# Antibody Fv variants against a cyanobacterial YlxR domain-containing protein

Target sequence: MTKKNYRRCVSCGLIAPKNHFCRVVRNFPDHKITLDQGMGRSAYICPNSECIAIAKKKKRLGRALRTMVSAEIYEELKTRC

Starting Fv, numbered sequentially along each chain: VH: EVQLVQSGAEVKKPGESLKISCKGSGYNFAKSSMGWVRQMPGKGLEWMGIIYLFVSIIRYSPSFQGQVTISADKSITTAYLQWSSLKASDTAMYYCARLSIYKYEGAVDLWGQGTLVTVSS VL: DIVMTQTPLSSPVTLGQPASISCRSSQSLVDEFGDTLLSWLQQRPGQPPRLLIYEASNRASGVPDRFSGSGAGTDFTLKISRVEAEDVGVYYCMQSLGPSITFGGGTKVEIK

Structure prediction before any mutation:
Amino acid sequence: MTKKNYRRCVSCGLIAPKNHFCRVVRNFPDHKITLDQGMGRSAYICPNSECIAIAKKKKRLGRALRTMVSAEIYEELKTRC
Amino acid sequence: EVQLVQSGAEVKKPGESLKISCKGSGYNFAKSSMGWVRQMPGKGLEWMGIIYLFVSIIRYSPSFQGQVTISADKSITTAYLQWSSLKASDTAMYYCARLSIYKYEGAVDLWGQGTLVTVSS
Amino acid sequence: DIVMTQTPLSSPVTLGQPASISCRSSQSLVDEFGDTLLSWLQQRPGQPPRLLIYEASNRASGVPDRFSGSGAGTDFTLKISRVEAEDVGVYYCMQSLGPSITFGGGTKVEIK
């Protein structure tokens, strides 16, 4: 059963309403990466240190967004824990 | 030492309530998750559900939705599995188990010793 | 739910000989990142389950190298190259891709 506002964490696989996650956005058209704001391809991740750590280790945000995600973005995500 | 320690064996009658516990130690309990697994006598493993402690979200397998209650108390690093009215068919070994995010991502890497629940007239 | 089917149900084996356990899933266990969310567990008699293999082929810490996992997509195999007495028990495959974790039915390894 598909739930319209539900998303999956790229790290732990939790499926929940999208407001439970940090949203990482590759903005159209410049591909600038922003958190929680913007318009474009998005990936969702729990505000949990283990989820952020494995996403960084396995480059899951970059793979989901099809672009490089800088270390600064991962550091900013850690502030949400 | 990283471990899960479960409450002791229970002998109950049908219709009674029960709450069993699983205490995690040696790791950051509040930033983790805890699942529950049933093993009926002589049978295989069945996933019952999980609590994601870092967001306090509970997910039940369809067969167990409405049949049990999963909960936790982060202040004492303890997860719970609870029945409001036991049936004889609830007779089983119950394990708590941690779903790994970082080290063994997607695997269940830490298991409690089990709590045997016997429900008989 | 993703259905996990294990064969054989029982695998009696002579000490020192290989054992091979098969697991088939009702759908691919490969996630959107190309990782395979298939694990193998060992349950010795009277003990809780223990993680052996994660992501189809990686041994967990402390697991002897006689255990190996292989396979992709929907077909997976656990092999024990030389069965020892301590390997007696029930082995389960487990998937964690779906909304609920599911297990295979188990394979009992015993010495004949």
């Amino acid at each position: 059963m598909t739930k319209k506002n539900y998303r999956r964490c790229v790290s732990c696989g939790l499926i929940a309403p999208k407001n439970h996650f940090c949203r990482v956005v590759r903005n159209f058209p410049d591909h600038k990466i922003t958190l929680d704001q913007g318009m474009g391809r998005s990936a969702y991740i729990c505000p949990n240190s283990e989820c952020i750590a494995i996403a960084k280790k396995k480059k899951r945000l970059g793979r989901a967004l099809r672009t490089m995600v800088s270390a600064e973005i991962y550091e900013e995500l850690k502030t949400r824990c | 030492e990283v471990q899960l320690v479960q409450s002791g064996a229970e002998v109950k009658k049908p219709g009674e309530s029960l709450k069993i516990s699983c205490k995690g130690s040696g790791y950051n309990f509040a930033k983790s998750s805890m699942g529950w697994v049933r093993q009926m006598p002589g049978k295989g493993l069945e996933w019952m559900g999980i609590i994601y402690l870092f967001v306090s979200i509970i997910r039940y397998s369809p067969s167990f939705q409405g049949q049990v209650t999963i909960s936790a108390d982060k202040s004492i690093t303890t997860a719970y599995l609870q029945w409001s009215s036991l049936k004889a068919s609830d007779t089983a070994m119950y394990y708590c188990a941690r779903l790994s995010i970082y080290k063994y991502e997607g695997a269940v890497d830490l298991w409690g010793q089990g709590t045997l629940v016997t429900v008989s007239s | 739910d993703i259905v996990m089917t294990q064969t054989p149900l029982s695998s009696p084996v002579t000490l020192g000989q290989p054992a091979s356990i098969s697991c088939r899933s009702s759908q691919s266990l490969v996630d959107e990142f190309g990782d395979t969310l298939l694990s193998w567990l060992q349950q010795r008699p009277g003990q809780p389950p223990r993680l052996l293999i994660y992501e189809a082929s990686n041994r967990a810490s402390g697991v002897p190298d006689r255990f190996s996992g292989s396979g992709a997509g929907t077909d997976f195999t656990l092999k024990i190259s030389r069965v020892e007495a301590e390997d007696v028990g029930v082995y389960y495959c487990m998937q964690s891709l779906g909304p609920s974790i599911t297990f295979g039915g188990g394979t009992k390894v015993e010495i004949k």

All structures and effects on binding described here are computed predictions, not laboratory measurements.

## VH p.Tyr52Phe and p.Ile101Pro

The calculation strongly disfavors VH p.Tyr52Phe with p.Ile101Pro relative to the starting design, which remains the reference. Originally, VH Tyr52 rests against target Leu14, and VH Ile101 against target Cys12, Glu50 and Cys51. The variant has no reliable predicted placement. Proline could distort CDR-H3, but this pairing cannot separate its effect from the loss of the tyrosine hydroxyl.

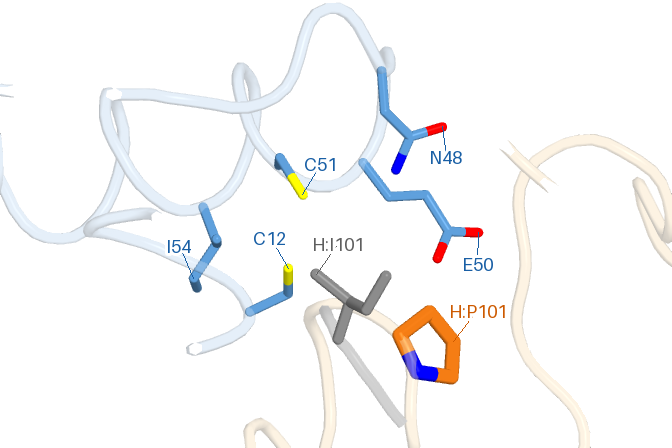
VH p.Ile101Pro is overlaid on the reference pose, old side chain gray and new orange, with target Cys12, Glu50 and Cys51 in blue. The close-ups each come from a single predicted structure, whose polar contacts are dashed; the description keeps to bonds found in a majority of the models.

## VH p.Ile57Arg and VL p.Asp35Ser

Combining VH p.Ile57Arg with VL p.Asp35Ser is heavily disfavored. In the reference, VH Ile57 contacts target Leu14 and His20, while VL Asp35 forms salt bridges with target Lys58 and Arg60. No dependable complex emerges. Both replacements make the Fv more positive, which may suit this basic target poorly.

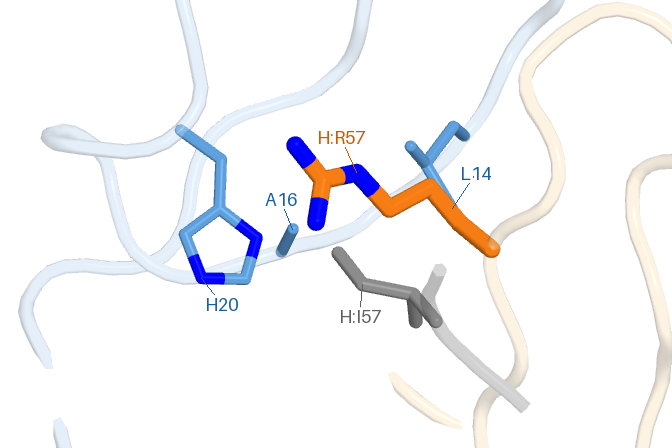
VH p.Ile57Arg is shown beside target Leu14 and His20.

## VL p.Phe33Glu

VL p.Phe33Glu alone is disfavored by a wide margin. The CDR-L1 phenylalanine lies against target Val10, Arg60, Arg63 and Ala64, with a backbone hydrogen bond to Arg63. The glutamate variant cannot be placed with confidence, suggesting that this patch needs nonpolar bulk despite its arginines.

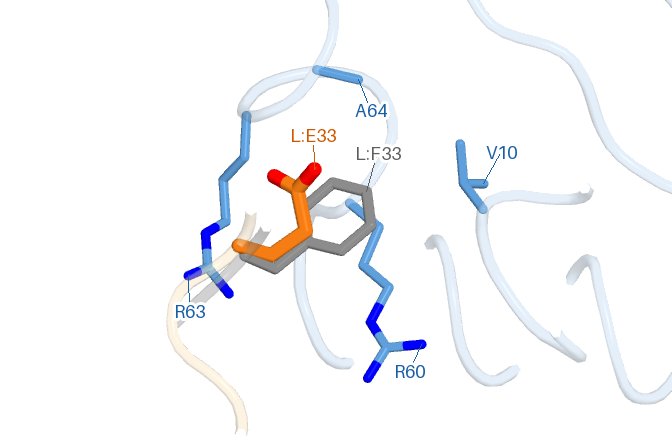
VL p.Phe33Glu is overlaid on the reference pose near target Val10, Arg60, Arg63 and Ala64.

## VH p.Phe54Trp

VH p.Phe54Trp is strongly favored by the calculation and becomes the reference. Either ring at this CDR-H2 position meets target Cys12, Cys46 and Asn48, but the larger indole probably covers these loop residues more fully. Elsewhere, VH Lys31 gains a backbone hydrogen bond to target Asn48, and VL Leu97 loses one to target Arg8.

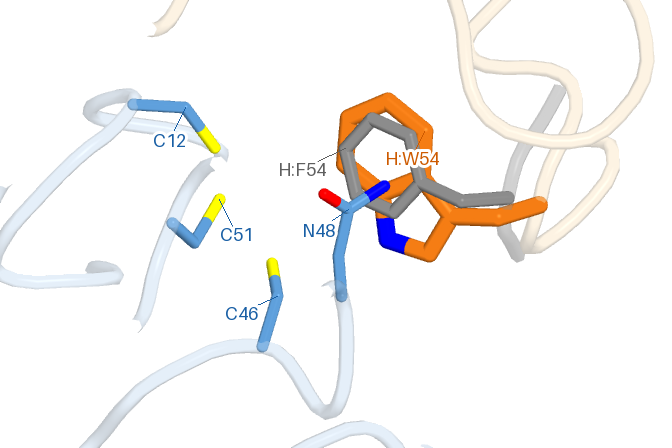
VH p.Phe54Trp appears with target Cys12, Cys46 and Asn48.

## VH p.Lys31Leu and p.Trp54Asn

Together, VH p.Lys31Leu and p.Trp54Asn are sharply disfavored. Both original residues engage target Asn48, and the variant yields no trustworthy arrangement. Exchanging the broad indole for a small amide is a plausible cause, although neither replacement is isolated.

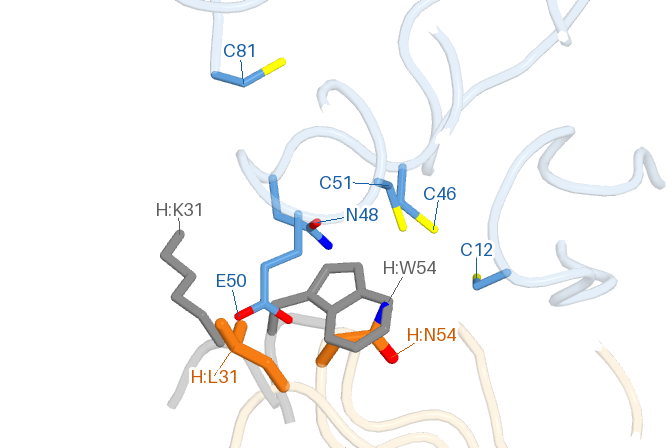
VH p.Trp54Asn and p.Lys31Leu are drawn with target Cys12, Cys46, Asn48 and Cys81.

## VH p.Lys31His and p.Glu105Pro

The calculation favors VH p.Lys31His with p.Glu105Pro, and both carry forward. In CDR-H1, histidine keeps the backbone bond to target Asn48, leans on Asn48 and Cys81, and hydrogen-bonds to Ser49. In CDR-H3, proline retains contact with target Ile54 but gives up salt bridges to Lys58 and Arg60. Either the added contacts or a stiffer loop could account for the gain.

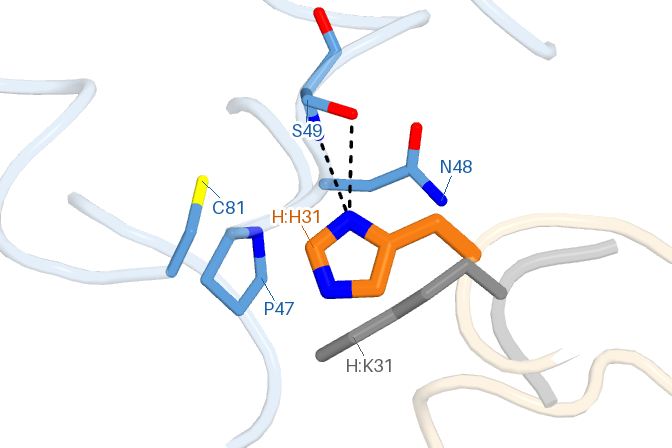
VH p.Lys31His is shown near target Asn48, Ser49 and Cys81.

## VH p.Ile57Val and p.Ile101Pro

A variant carrying VH p.Ile57Val and p.Ile101Pro is strongly disfavored. The shorter valine only grazes target Leu14 and His20. Proline gives up the packing against target Cys12, Glu50 and Cys51, merely brushing Glu50 and Ile54. VH Val55 reaches target His20, but VH His31 loses its backbone bond to target Asn48. Looser packing at either replaced position may explain the decline.

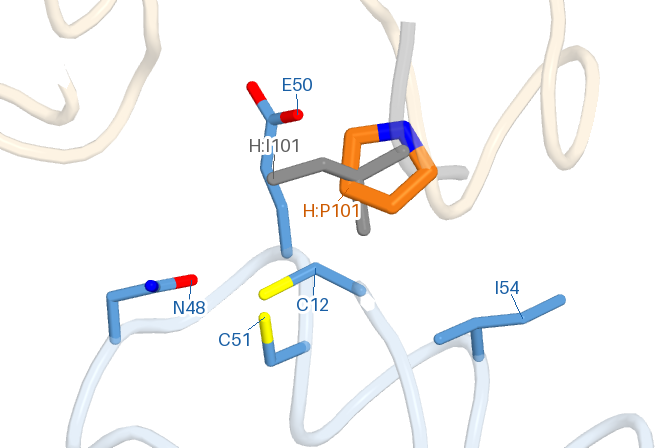
VH p.Ile101Pro appears with target Cys12, Glu50, Cys51 and Ile54.

## VH p.His31Lys

The reversion VH p.His31Lys is neither favored nor disfavored, so the reference stands. Lysine keeps only the backbone bond to target Asn48. Histidine's additional contacts therefore seem dispensable, pointing to VH Pro105 as the source of the earlier gain.

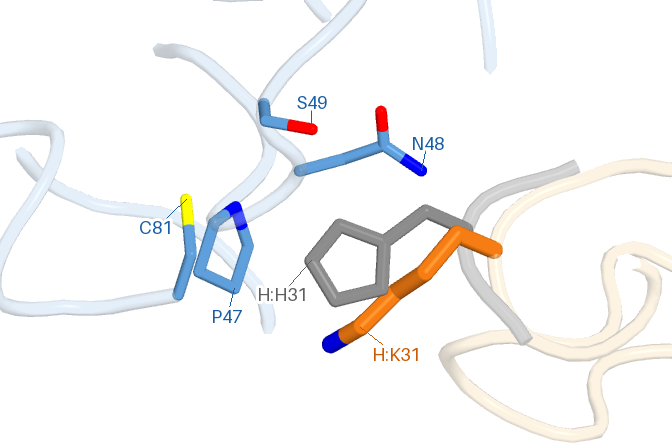
VH p.His31Lys is drawn beside target Asn48, Ser49 and Cys81.

## VH p.Asn28Ser and p.Trp54Val

Pairing VH p.Asn28Ser with p.Trp54Val is disfavored by the calculation. VH position 28 has no persistent target contact with either residue. Valine touches target Pro47 and Asn48 but leaves Cys12 and Cys46, and VH His31 stops packing against target Asn48. This fits a preference for a large ring at VH position 54.

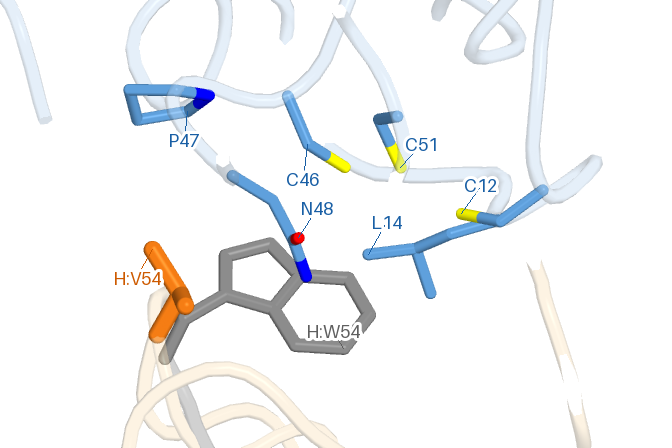
VH p.Trp54Val is shown with target Cys12, Cys46, Pro47 and Asn48.

## VL p.Pro99Gln

The calculation is indifferent to VL p.Pro99Gln, which is not kept. Glutamine in CDR-L3 reaches target Ile15, whereas proline has no lasting contact, but the addition brings no evident benefit.

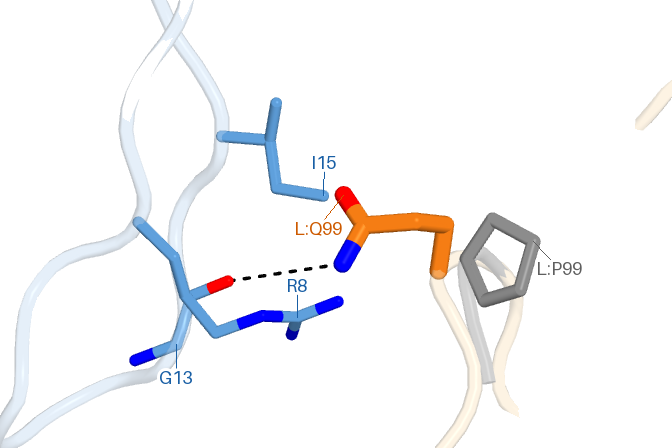
VL p.Pro99Gln appears near target Arg8, Gly13 and Ile15.

## VL p.Asp31Asn and p.Asp35Glu

VL p.Asp31Asn with p.Asp35Glu comes out about level, leaving the reference unchanged. Asparagine loses the salt bridge to target Arg60, while glutamate preserves those to Lys58 and Arg60. An acid of either length at VL position 35 may be enough for CDR-L1.

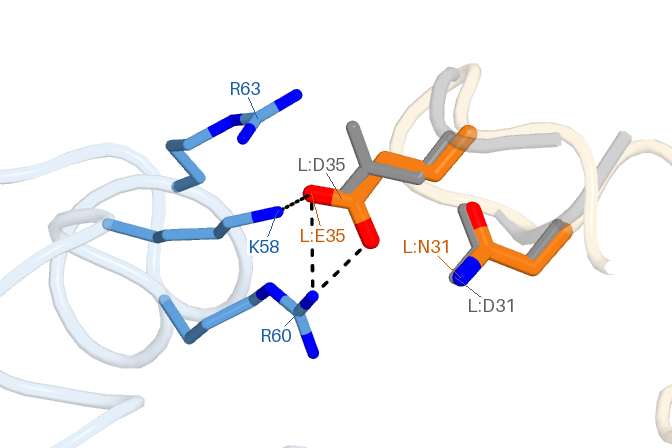
VL p.Asp35Glu and p.Asp31Asn are drawn with target Lys58, Arg60 and Arg63.

## VH p.His31Glu

VH p.His31Glu makes little difference to the calculation and is not retained. Glutamate hydrogen-bonds to target Asn48 and the Ser49 backbone but lacks histidine's contact with Cys81. Its own backbone bond to target Asn48 persists, which may explain the tolerance.

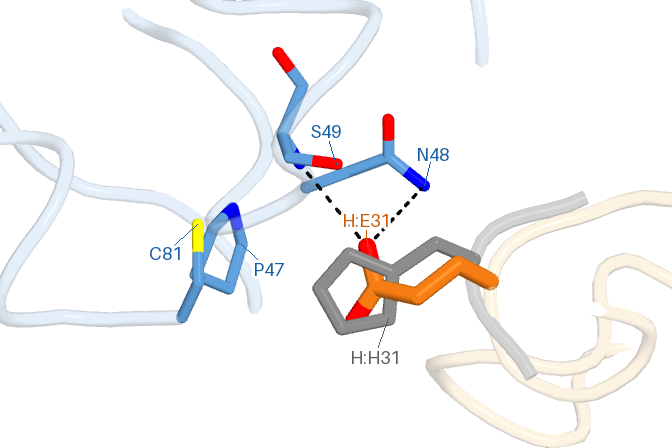
VH p.His31Glu is shown beside target Asn48, Ser49 and Cys81.

## VH p.His31Tyr and VL p.Gly34Tyr

With VH p.His31Tyr and VL p.Gly34Tyr, the calculation shows no preference, and the reference holds. The VH tyrosine keeps the packing and backbone bond at target Asn48 but drops Ser49 and Cys81. The VL tyrosine, like glycine, only skims target Arg63, so its bulk apparently goes unused.

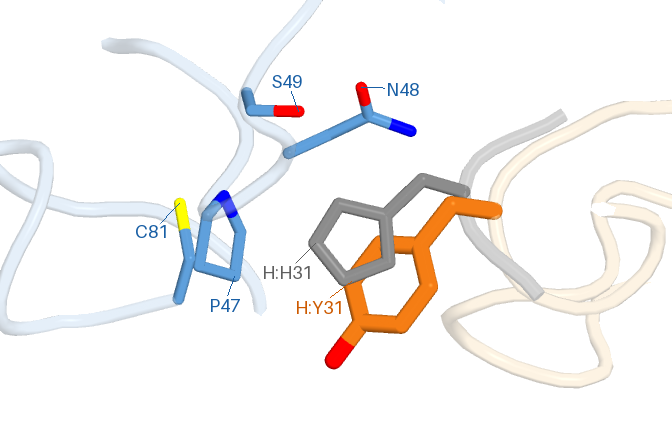
VH p.His31Tyr appears with target Asn48, Ser49 and Cys81.

## VH p.His31Lys and p.Ser33Ile

VH p.His31Lys combined with p.Ser33Ile is favored and becomes the reference. Lysine again keeps only the backbone bond to target Asn48. Because that reversion is neutral alone, isoleucine probably supplies the gain. It lightly touches target Cys12, where serine has no stable contact, while VH Ile101 loses its contact with that cysteine. These small shifts do not clearly explain the result.

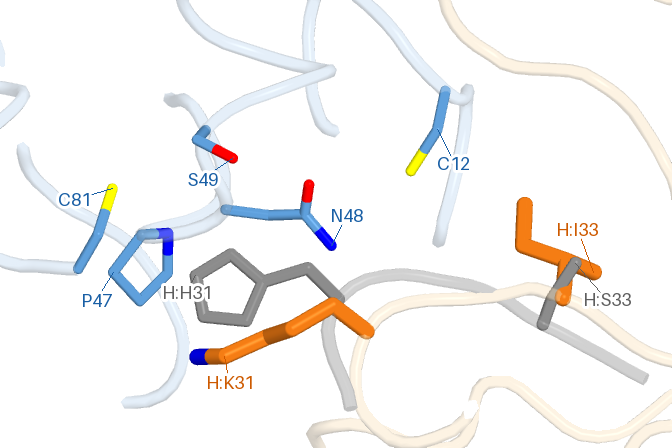
VH p.His31Lys and p.Ser33Ile are shown near target Cys12 and Asn48.

## VH p.Arg59Val and p.Ile101Phe

The calculation heavily disfavors VH p.Arg59Val with p.Ile101Phe. Valine cannot make arginine's hydrogen bond to the backbone of target Ile15. Phenylalanine keeps target Glu50 and Cys51 and adds Cys12, and VH Tyr102 gains a backbone bond to target Lys57. However, VH Ile57, Tyr102 and Pro105 lose packing against target His20, Glu50 and Ile54, respectively. The missing bond, displacement by the ring, or both could be responsible.

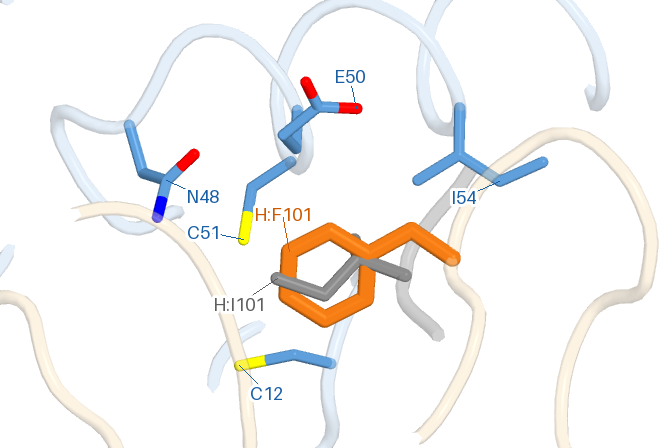
VH p.Ile101Phe is drawn with target Cys12, Glu50 and Cys51.

## VH p.Ile101Tyr and p.Tyr102Trp

VH p.Ile101Tyr with p.Tyr102Trp is disfavored by a large margin. The reference residues lie along the target helix from Glu50 to Lys57, and the variant has no convincing modelled position. The larger side chains may crowd that helix.

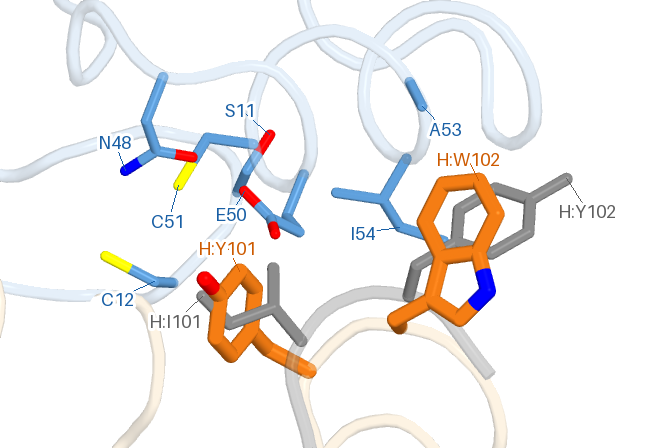
VH p.Ile101Tyr and p.Tyr102Trp appear beside target Glu50, Cys51, Ala53 and Ile54.

## VH p.Tyr102Ala

VH p.Tyr102Ala is roughly neutral in the calculation and is not adopted. Alanine keeps target Glu50 but loses Ala53, Ile54 and Lys57, while VH Ile101 regains target Cys12. The ring seems less important than its contacts imply.

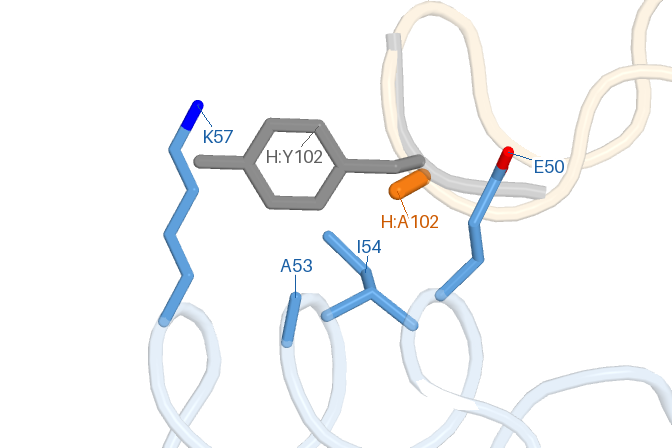
VH p.Tyr102Ala is shown with target Glu50, Ala53, Ile54 and Lys57.

## VH p.Tyr52Phe

On its own, VH p.Tyr52Phe is neither favored nor disfavored, and tyrosine stays. Phenylalanine holds target Leu14 and adds Cys12. VH Val55 gains target Leu14, while VH Ile57 loses target His20 and VH Arg59 its bond to target Ile15. This neutrality implicates VH p.Ile101Pro in the first variant's decline, although the backgrounds differ.

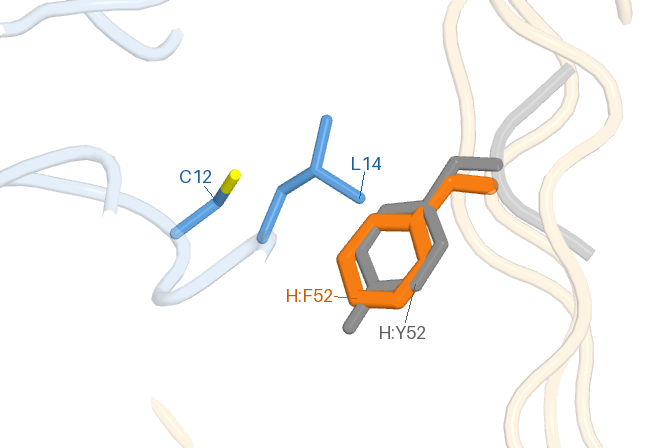
VH p.Tyr52Phe is drawn near target Cys12 and Leu14.

## The design with VH p.Ser33Ile, p.Phe54Trp and p.Glu105Pro

The best design carries these three replacements and is strongly favored over the start, with a confidently predicted interface.

Final sequence: VH: EVQLVQSGAEVKKPGESLKISCKGSGYNFAKSIMGWVRQMPGKGLEWMGIIYLWVSIIRYSPSFQGQVTISADKSITTAYLQWSSLKASDTAMYYCARLSIYKYPGAVDLWGQGTLVTVSS VL: DIVMTQTPLSSPVTLGQPASISCRSSQSLVDEFGDTLLSWLQQRPGQPPRLLIYEASNRASGVPDRFSGSGAGTDFTLKISRVEAEDVGVYYCMQSLGPSITFGGGTKVEIK

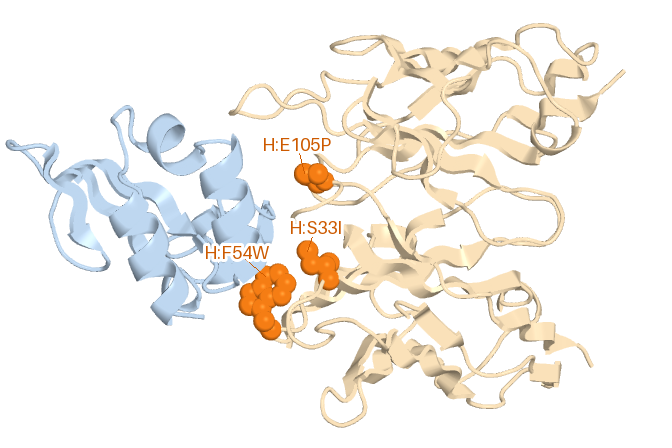
The whole complex shows the target in pale blue, the Fv in pale orange and side chains differing from the start as orange spheres.

The predictions favor a large aromatic at VH position 54, preferably tryptophan, against target Cys12, Cys46 and Asn48, and phenylalanine at VL position 33 against target Val10 and the Arg60 to Ala64 stretch. Comparisons between variants also support VH Pro105 and Ile33. Paired replacements suggest, less firmly, keeping branched hydrophobic residues at VH Ile57 and Ile101, the hydrogen-bond donor VH Arg59, and an acid at VL position 35 facing target Lys58 and Arg60.

VH position 31, which bonds through its backbone, accepts lysine, histidine, glutamate or tyrosine, while VH position 52 tolerates phenylalanine and 102 alanine. The calculation disfavors glutamate at VL position 33, variants with small residues at VH position 54, and every variant tried with proline or an aromatic at VH position 101.